Client: The target is the RNA-binding PUA-like domain of an archaeal protein annotated as rRNA small subunit methyltransferase F, and the binder is a nanobody. Which surface does the binder cover? Both chains are numbered sequentially from their first residue.
Target sequence: MQKLKILNTREIKEISEKIKEQYSCDYDFSEYAVFMNRKNKIYLINKDIGNIKFDKLRIDALGLYFGEVNVGKVRFSIEGSQIIGEIAEKNVLELDDKQSRDWMSGIDLDVKTDMEGFVIVKNKEDFLGCGKVVDSKLLNYVPKTRRV
Starting binder sequence: QVQLVESGGGLVQPGGSLRLSCAASGSIRRLNNVGWYRQAPGKQRELVAHIISGALPKYADSVKGRFTISRDNAKNTVYLQMNSLKPEDTAVYYCNEIKEVLVDDDGEITPIPTSWGQGTQVTVSS

Modelled complex:
Amino acid sequence: MQKLKILNTREIKEISEKIKEQYSCDYDFSEYAVFMNRKNKIYLINKDIGNIKFDKLRIDALGLYFGEVNVGKVRFSIEGSQIIGEIAEKNVLELDDKQSRDWMSGIDLDVKTDMEGFVIVKNKEDFLGCGKVVDSKLLNYVPKTRRV
Amino acid sequence: QVQLVESGGGLVQPGGSLRLSCAASGSIRRLNNVGWYRQAPGKQRELVAHIISGALPKYADSVKGRFTISRDNAKNTVYLQMNSLKPEDTAVYYCNEIKEVLVDDDGEITPIPTSWGQGTQVTVSS
Repeated sequence: MQKLKILNTREIKEISEKIKEQYSCDYDFSEYAVFMNRKNKIYLINKDIGNIKFDKLRIDALGLYFGEVNVGKVRFSIEGSQIIGEIAEKNVLELDDKQSRDWMSGIDLDVKTDMEGFVIVKNKEDFLGCGKVVDSKLLNYVPKTRRV
Repeated sequence: QVQLVESGGGLVQPGGSLRLSCAASGSIRRLNNVGWYRQAPGKQRELVAHIISGALPKYADSVKGRFTISRDNAKNTVYLQMNSLKPEDTAVYYCNEIKEVLVDDDGEITPIPTSWGQGTQVTVSS
């Protein structure tokens, strides 16, 4: 069992504002109940499901893990990057096929980009999570359990 | 300054209906997430229904199909419509704002109660 705080309208708006600053997009959480644990991890429960265990095959026991608020920024999960990546207008870093394989293996990448900080990682039509660009190195946050 | 006030209780015959209201006194913020509870004499307080913004309402098995929880945002009020009332529904009914929940390994959500108001008495007798 885990204790979660239900976010109110103002708290949800603050998260949307961070996303807008980072990715130049407007995301409306209205289709979800939004929860946060004490480690600032954000979980979404889709209201259309009614009973979340019915659809938990690809989602952890707490619903859809969306991302985490870290030092005023949002760092997305793989699933969160799939939601936001579809509408993001900046800070989306495209990888080629070789880079994508290394990324999904948990490897930090050398990248040529003017981007800095958190980025959504993409290969073709696939969003592969979130990384952090520091001095032309893309730091890997792919969870050990999701590496291939 | 902000507390929840229950109303709408009363004496009804079996098969009758009542609508309970849950409103915030000093109402500067919206009631989005509310649970209704009841306590019969000598028994533990039990969750009857809850409504969480973004999720479908949930009901205790003993009241499914008979009770409906709803929200009127214009009046900042949450209702519990109770139909087909039975003597075993006799209890003091309380509403409670839900700020935190427990989530089990199956993803089932259980509200964590906060402070309790006075409640409203519902008595179902012939």

Consultant: Mostly the target's first strand, Q2 to I6, with M1 at its end and F35, G50 and L62 nearby. The binder's CDR3 lies along that strand: K99, V101 and V103 make backbone-to-backbone hydrogen bonds with the target's I6, L4 and Q2. Around this pairing, the binder's N33, I52, I98 and V101 press on the target's I6. Structures and outcomes alike come from a prediction model, and no experiment has confirmed them.

Client: The first mutant carries N32Q in CDR1, with E100S and D105Y in CDR3. In the starting design, the reference for now, N32 has no lasting contact, E100 rests on the target's K3, and D105 only grazes M1 and A61. True or false: relative to the reference, these edits would favor binding.

Consultant: False; predicted binding is about unchanged, so the reference stays. S100 still rests on K3, Y105 grazes M1, and Q32 touches nothing lasting. The binder's S53 gains contact with the target's A33. The likely reason for the small effect is that none of the three old side chains holds much.

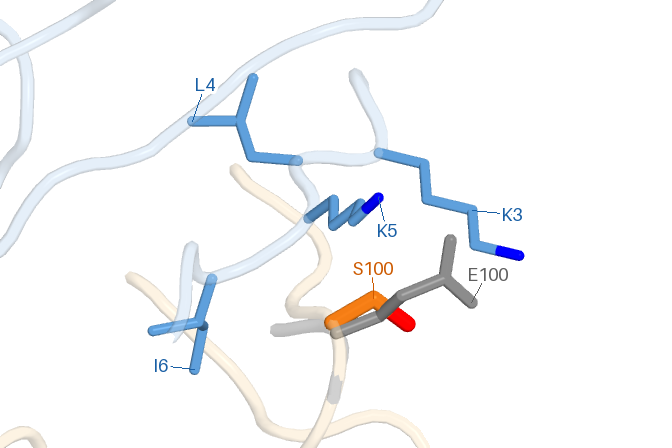
Close-up of E100S, with the old side chain in gray, the new one in orange and the target's K3, L4, K5 and I6 in blue. The close-ups each come from a single predicted structure, whose polar contacts are dashed; the text follows the consensus of the predictions, so the two can differ.

Client: Next, A55I in CDR2 with V103N in CDR3. A55 lightly touches the target's A33 and K47, while V103 pairs with Q2 through its backbone and packs against L4 and L62. Any binding benefit?

Consultant: None. The pair is a predicted liability, and the reference stays. The model no longer places the binder reliably, so there are no new contacts to read. Asparagine is polar where valine met greasy leucines, which may contribute, but A55I isn't tested apart from it.

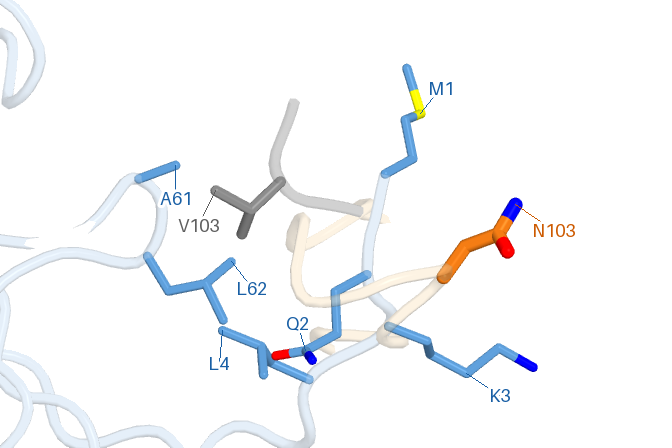
Close-up of V103N, laid onto the earlier design's pose, with the target's M1, Q2, K3, L4, A61 and L62.

Client: Now N32L, L56I and D105E together. N32 has no steady partner, CDR2's L56 packs on the target's G50, and D105 grazes M1 and A61. Were the binder to carry all three, how would it fare?

Consultant: Likely on par with the reference, which stays. I56 now leans on the target's D48 instead of G50, while L32 and E105 find no lasting contact. Isoleucine is about as large and greasy as leucine, which probably explains why the swap at 56 is tolerated.

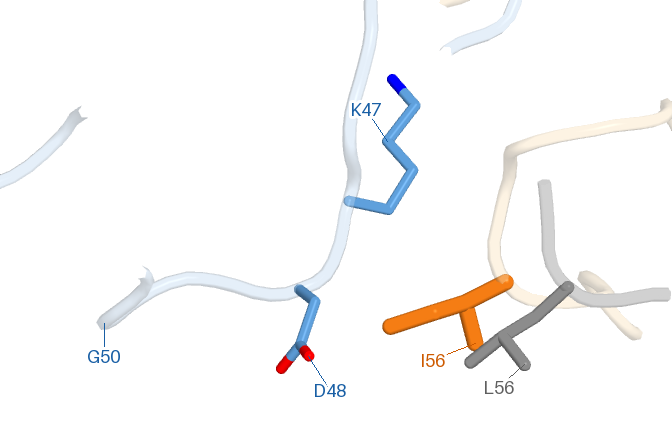
Close-up of L56I, with the target's K47, D48 and G50.

Client: The next mutant puts glutamate at two places, L56E and I112E. L56 packs on the target's G50, and I112, late in CDR3, packs on K3. True or false: this pair would favor binding.

Consultant: False; it is predicted to disfavor binding, so neither edit is kept. No dependable pose comes out. A negative charge near K3 ought to be acceptable, so suspicion falls on the loss of greasy L56, though the pair can't settle that.

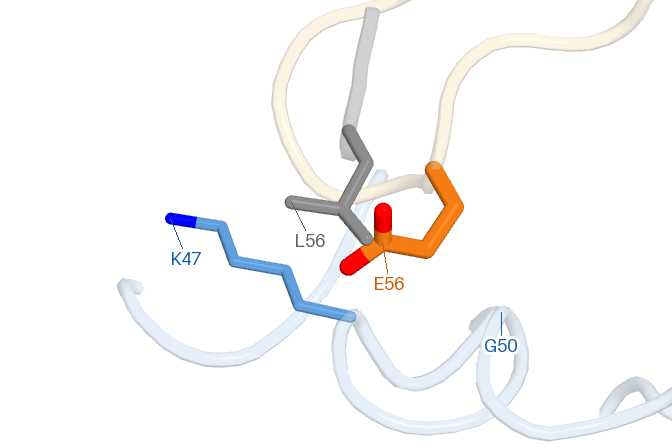
Close-up of L56E, with the target's K47 and G50.

Client: Then K58N in CDR2 and E108I in CDR3. K58 lightly touches the target's G50, and E108 has no steady contact. Any binding benefit from this pair?

Consultant: Yes, a predicted benefit, and a plain one. Both edits are carried forward in the new reference. N58 packs on the target's K53 and F54, and I108 packs on K56. One plausible reason is that removing K58 takes a positive charge away from a patch already rich in lysine; how much each edit contributes is unknown.

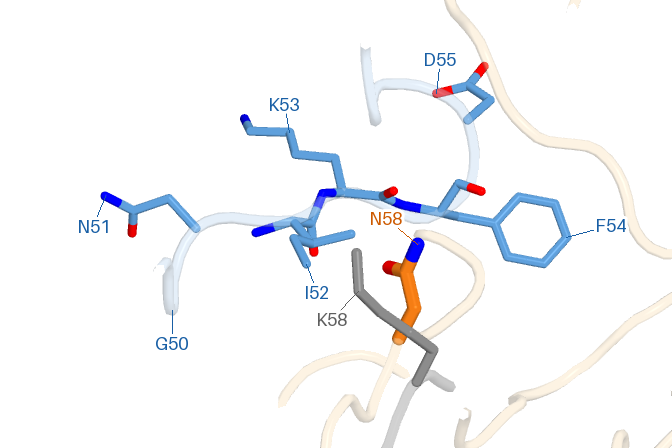
Close-up of K58N, with the target's G50, N51, I52, K53, F54 and D55.

Client: On that new reference, consider N32D, E100Y and I112T. N32 now brushes the target's T9, while E100 and I112 both pack on K3. Were the binder to carry these edits, how would it fare?

Consultant: Likely on par with the reference, which doesn't change. D32 packs on the target's N8 and T9 and hydrogen-bonds to T9, including its backbone. Y100 spreads over K3 and K5, the binder's N33 bonds to the backbone of L7, and I109 reaches F54. T112, however, has no steady contact. The smaller, more polar threonine gives up I112's packing, which may offset the gains.

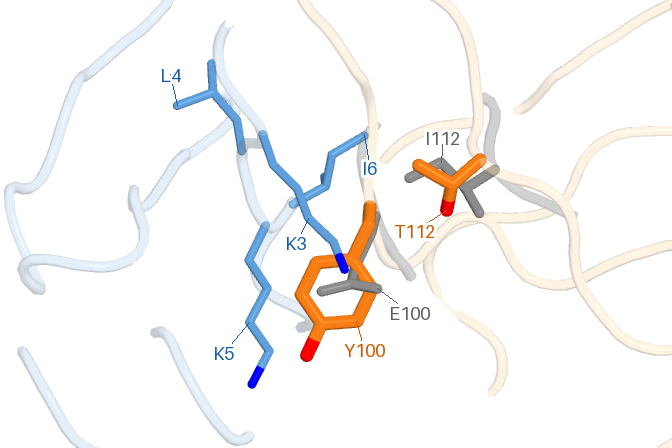
Close-up of E100Y and I112T, with the target's K3, L4, K5 and I6.

Client: What about R29K, A55R and D104E? R29 has no lasting contact, A55 lightly touches the target's K47, and D104 grazes M1. True or false: the set would favor binding.

Consultant: False; it is expected to disfavor binding, and the reference stays. The model loses a reliable placement. Arginine at 55 would bring a large positive side chain towards K47, a likely clash of charge, but the other two edits can't be cleared.

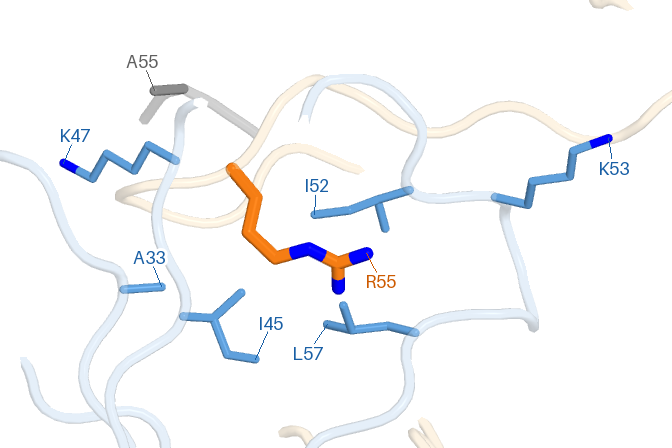
Close-up of A55R, laid onto the earlier design's pose, with the target's A33, I45, K47, I52, K53 and L57.

Client: Next come L56W, G107Q and I108W. L56 lightly touches the target's K47, G107 in CDR3 sits close to L57, R58 and I59, and I108 packs on K56. Any binding benefit?

Consultant: None; the set is a predicted liability and is dropped. Again no trustworthy pose emerges. All three new side chains are larger than the old ones, so crowding is a reasonable suspicion, with no way to say which edit matters most.

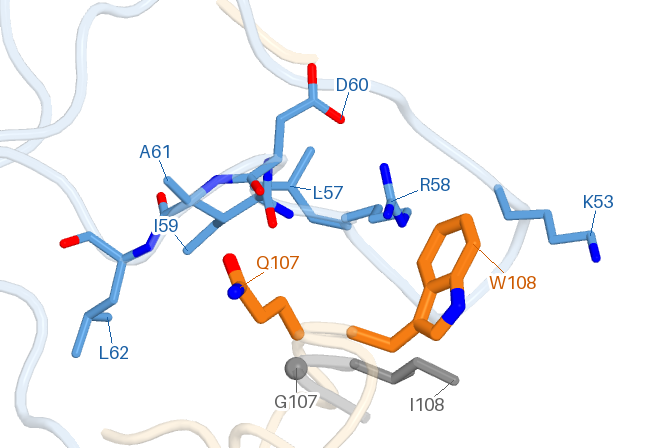
Close-up of I108W and G107Q, with the target's K53, L57, R58, I59, D60, A61 and L62.

Client: Now R29A, N33I and G107N. R29 touches nothing lasting, N33 packs on the target's I6, and G107 lies lightly against L57, R58 and I59. Were the binder to carry them, how would it fare?

Consultant: Likely on par with the reference, which stays. The binder shifts its pose. I33 packs on the target's I6 and F54, and N107 pairs with I59 through its backbone and packs on it. The binder's N32 bonds to L7's backbone, its I52 meets the target's own I52, and V101 reaches F54. Why so many added contacts bring no predicted gain isn't visible from the contacts.

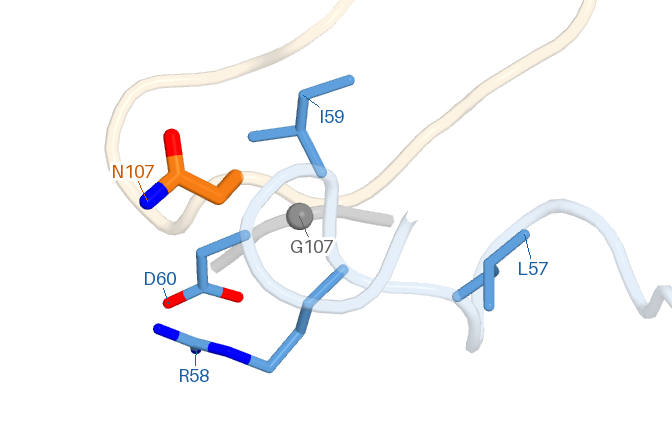
Close-up of G107N, with the target's L57, R58, I59 and D60.

Client: Then S53E and L56Q in CDR2 with I112E in CDR3. S53 and L56 each lightly touch the target's K47, and I112 packs on K3. True or false: they would favor binding.

Consultant: False; predicted binding is about unchanged, and the reference stays. E53 hydrogen-bonds to the target's T9 and, through its backbone, to K47. E112 keeps its packing on K3 and adds a salt bridge, as opposite charges would suggest. Q56 only brushes G50. The binder's H50 bonds to the backbone of the target's I52, and V101 and I109 reach F54, but N33 loses I6.

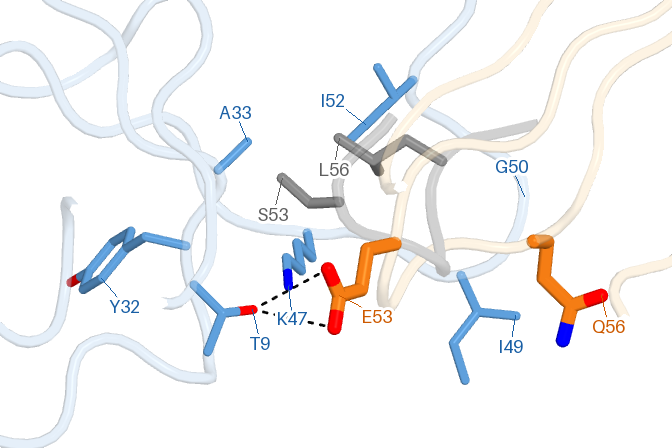
Close-up of S53E and L56Q, with the target's T9, Y32, A33, K47, I49, G50 and I52.

Client: The next mutant changes three CDR3 residues: I98V, K99L and L102V. I98 packs on the target's I6, K99 pairs with I6 through its backbone, and L102 packs on M1 and K3. Any binding benefit?

Consultant: Yes, a large predicted benefit, and all three edits enter the new reference. V98 still packs on I6, L99 keeps the backbone pairing, and V102 keeps M1 but leaves K3. Elsewhere, the binder's I52 gains F35, L56 gains I45, and E100 trades packing on K3 for a salt bridge with it. Losing K99's positive charge beside a lysine-bearing strand may help, but the three edits can't be separated.

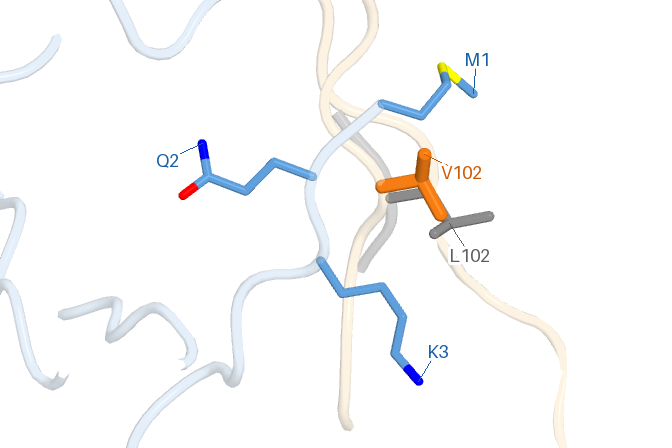
Close-up of L102V, with the target's M1, Q2 and K3.

Client: Against that reference, take N58K, V102D and I108E. N58 lightly touches the target's D55, K56 and L57, V102 packs on M1, and I108 packs on K56. Were the binder to carry these, how would it fare?

Consultant: Likely worse than the reference, which stays. K58 packs on K56 and L57, D102 still packs on M1, and E108 forms a salt bridge with K56. The binder's I109 gains F35, but E100 loses its salt bridge with K3. Returning a lysine to 58, against the target's K56, probably costs something; the combined edits hide how much.

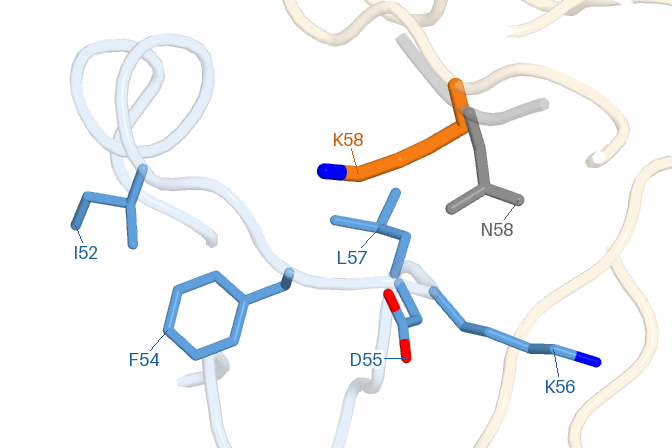
Close-up of N58K, with the target's I52, F54, D55, K56 and L57.

Client: Next, L56H, V98Y and L99R. L56 packs on the target's I45, K47 and I49, V98 packs on I6, and L99 pairs with I6 through its backbone. True or false: this set would favor binding.

Consultant: False; it is predicted to disfavor binding strongly, and the reference stays. H56 loses all steady contact and Y98 barely reaches I6, although R99 keeps the backbone pairing. The binder's I52 also lets go of I6 and F35. New contacts from the binder's L47 and A60 to F54, and from S53's backbone to K47, don't compensate. The loss of greasy packing is the likeliest reason.

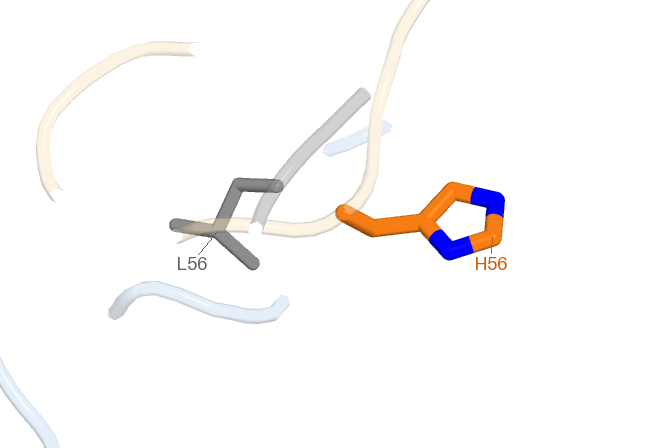
Close-up of L56H, with the old binder laid onto the new pose and no target residue close enough to be drawn.

Client: Now N32L, V98P and I109L. N32 has no steady contact, V98 packs on the target's I6, and I109 pairs with L57 through its backbone while packing on L57 and I59. Any binding benefit?

Consultant: Yes, a plain predicted benefit, and the three edits join the reference. L32 only brushes T9, P98 stays on I6, and L109 keeps every contact I109 had. The binder's E100 swaps its salt bridge with K3 for packing on L4. These contacts don't explain the gain.

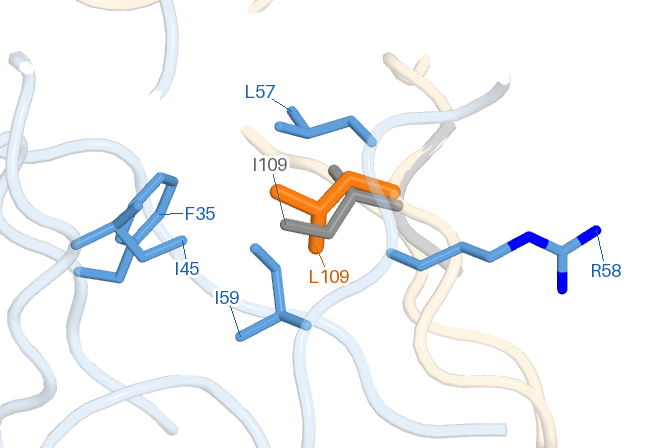
Close-up of I109L, with the target's F35, I45, L57, R58 and I59.

Client: Consider S53V with N58T, both in CDR2. S53 packs on the target's A33, and N58 packs on K56. Were the binder to carry both, how would it fare?

Consultant: Likely far worse than the reference, which stays. No credible pose remains, so there are no new contacts to judge. Both swaps look modest, and nothing in the old contacts explains so large a predicted drop or says which edit drives it.

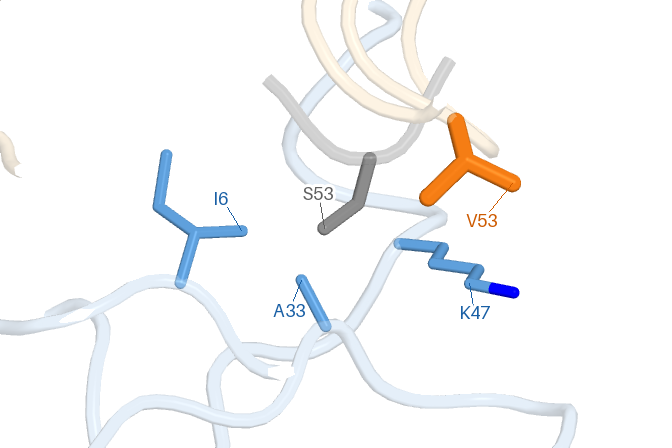
Close-up of S53V, with the target's I6, A33 and K47.

Client: And Y59F, E100L and I108L? Y59 in CDR2 has no lasting contact, E100 packs on the target's L4, and I108 packs on K56 and R58. True or false: they would favor binding.

Consultant: False; they are predicted to disfavor binding strongly, and the reference stays. The placement is unreliable once more. Lost charge at 100 is a poor explanation, since serine and tyrosine there appear in mutants that hold level. The cause stays open.

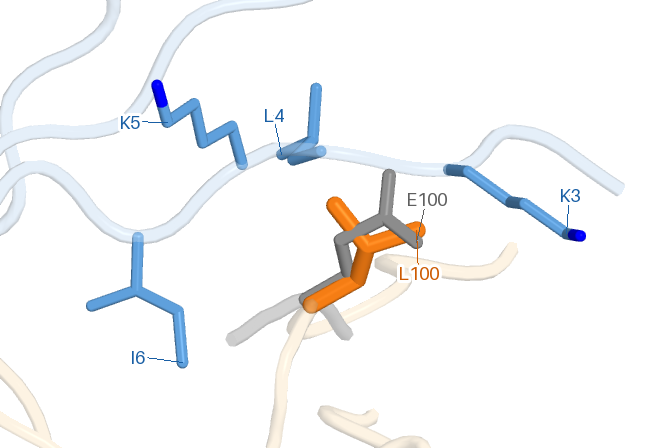
Close-up of E100L, laid onto the earlier design's pose, with the target's K3, L4, K5 and I6.

Client: Which design stands as the overall best?

Consultant: The reference that gains N32L, V98P and I109L, on top of K58N, E108I, K99L and L102V. It is predicted to bind far better than the starting design.
Final binder sequence: QVQLVESGGGLVQPGGSLRLSCAASGSIRRLLNVGWYRQAPGKQRELVAHIISGALPNYADSVKGRFTISRDNAKNTVYLQMNSLKPEDTAVYYCNEPLEVVVDDDGILTPIPTSWGQGTQVTVSS

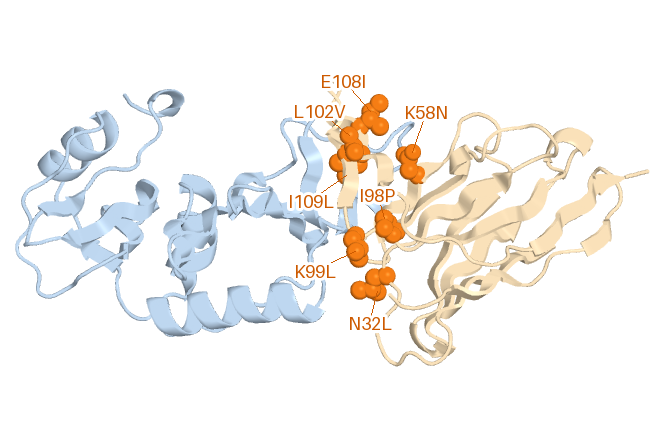
The whole final complex, with the target in pale blue, the binder in pale orange and the side chains that differ from the start as orange spheres.

Client: What does this target want from a binder?

Consultant: The predictions favor a CDR3 that pairs with the target's first strand through the backbones of L99, V101 and V103, then with L57 and I59 through L109 and G107. Greasy side chains suit the middle: I52, P98 and V101 around I6, V103 on L4, and L56 over I45, K47 and L57. At 56, isoleucine appears in a mutant that holds level, as does glutamine, while glutamate, tryptophan and histidine appear only in losing ones.

At the lysine-rich edge, asparagine at 58 and isoleucine at 108 are favored. Lysine or threonine at 58, and tryptophan, glutamate or leucine at 108, all come in losing sets. The framework's K64 is different: its positive charge meets the target's D55 in a salt bridge.

The predictions advise against asparagine at 103, tyrosine at 98, arginine at 99, and isoleucine or arginine at 55, though each was tried only alongside other edits. Positions 32 and 112 look more forgiving. A new hydrogen bond or salt bridge is no guarantee of a predicted gain; keeping the strand pairing and the greasy center intact looks like the safer priority.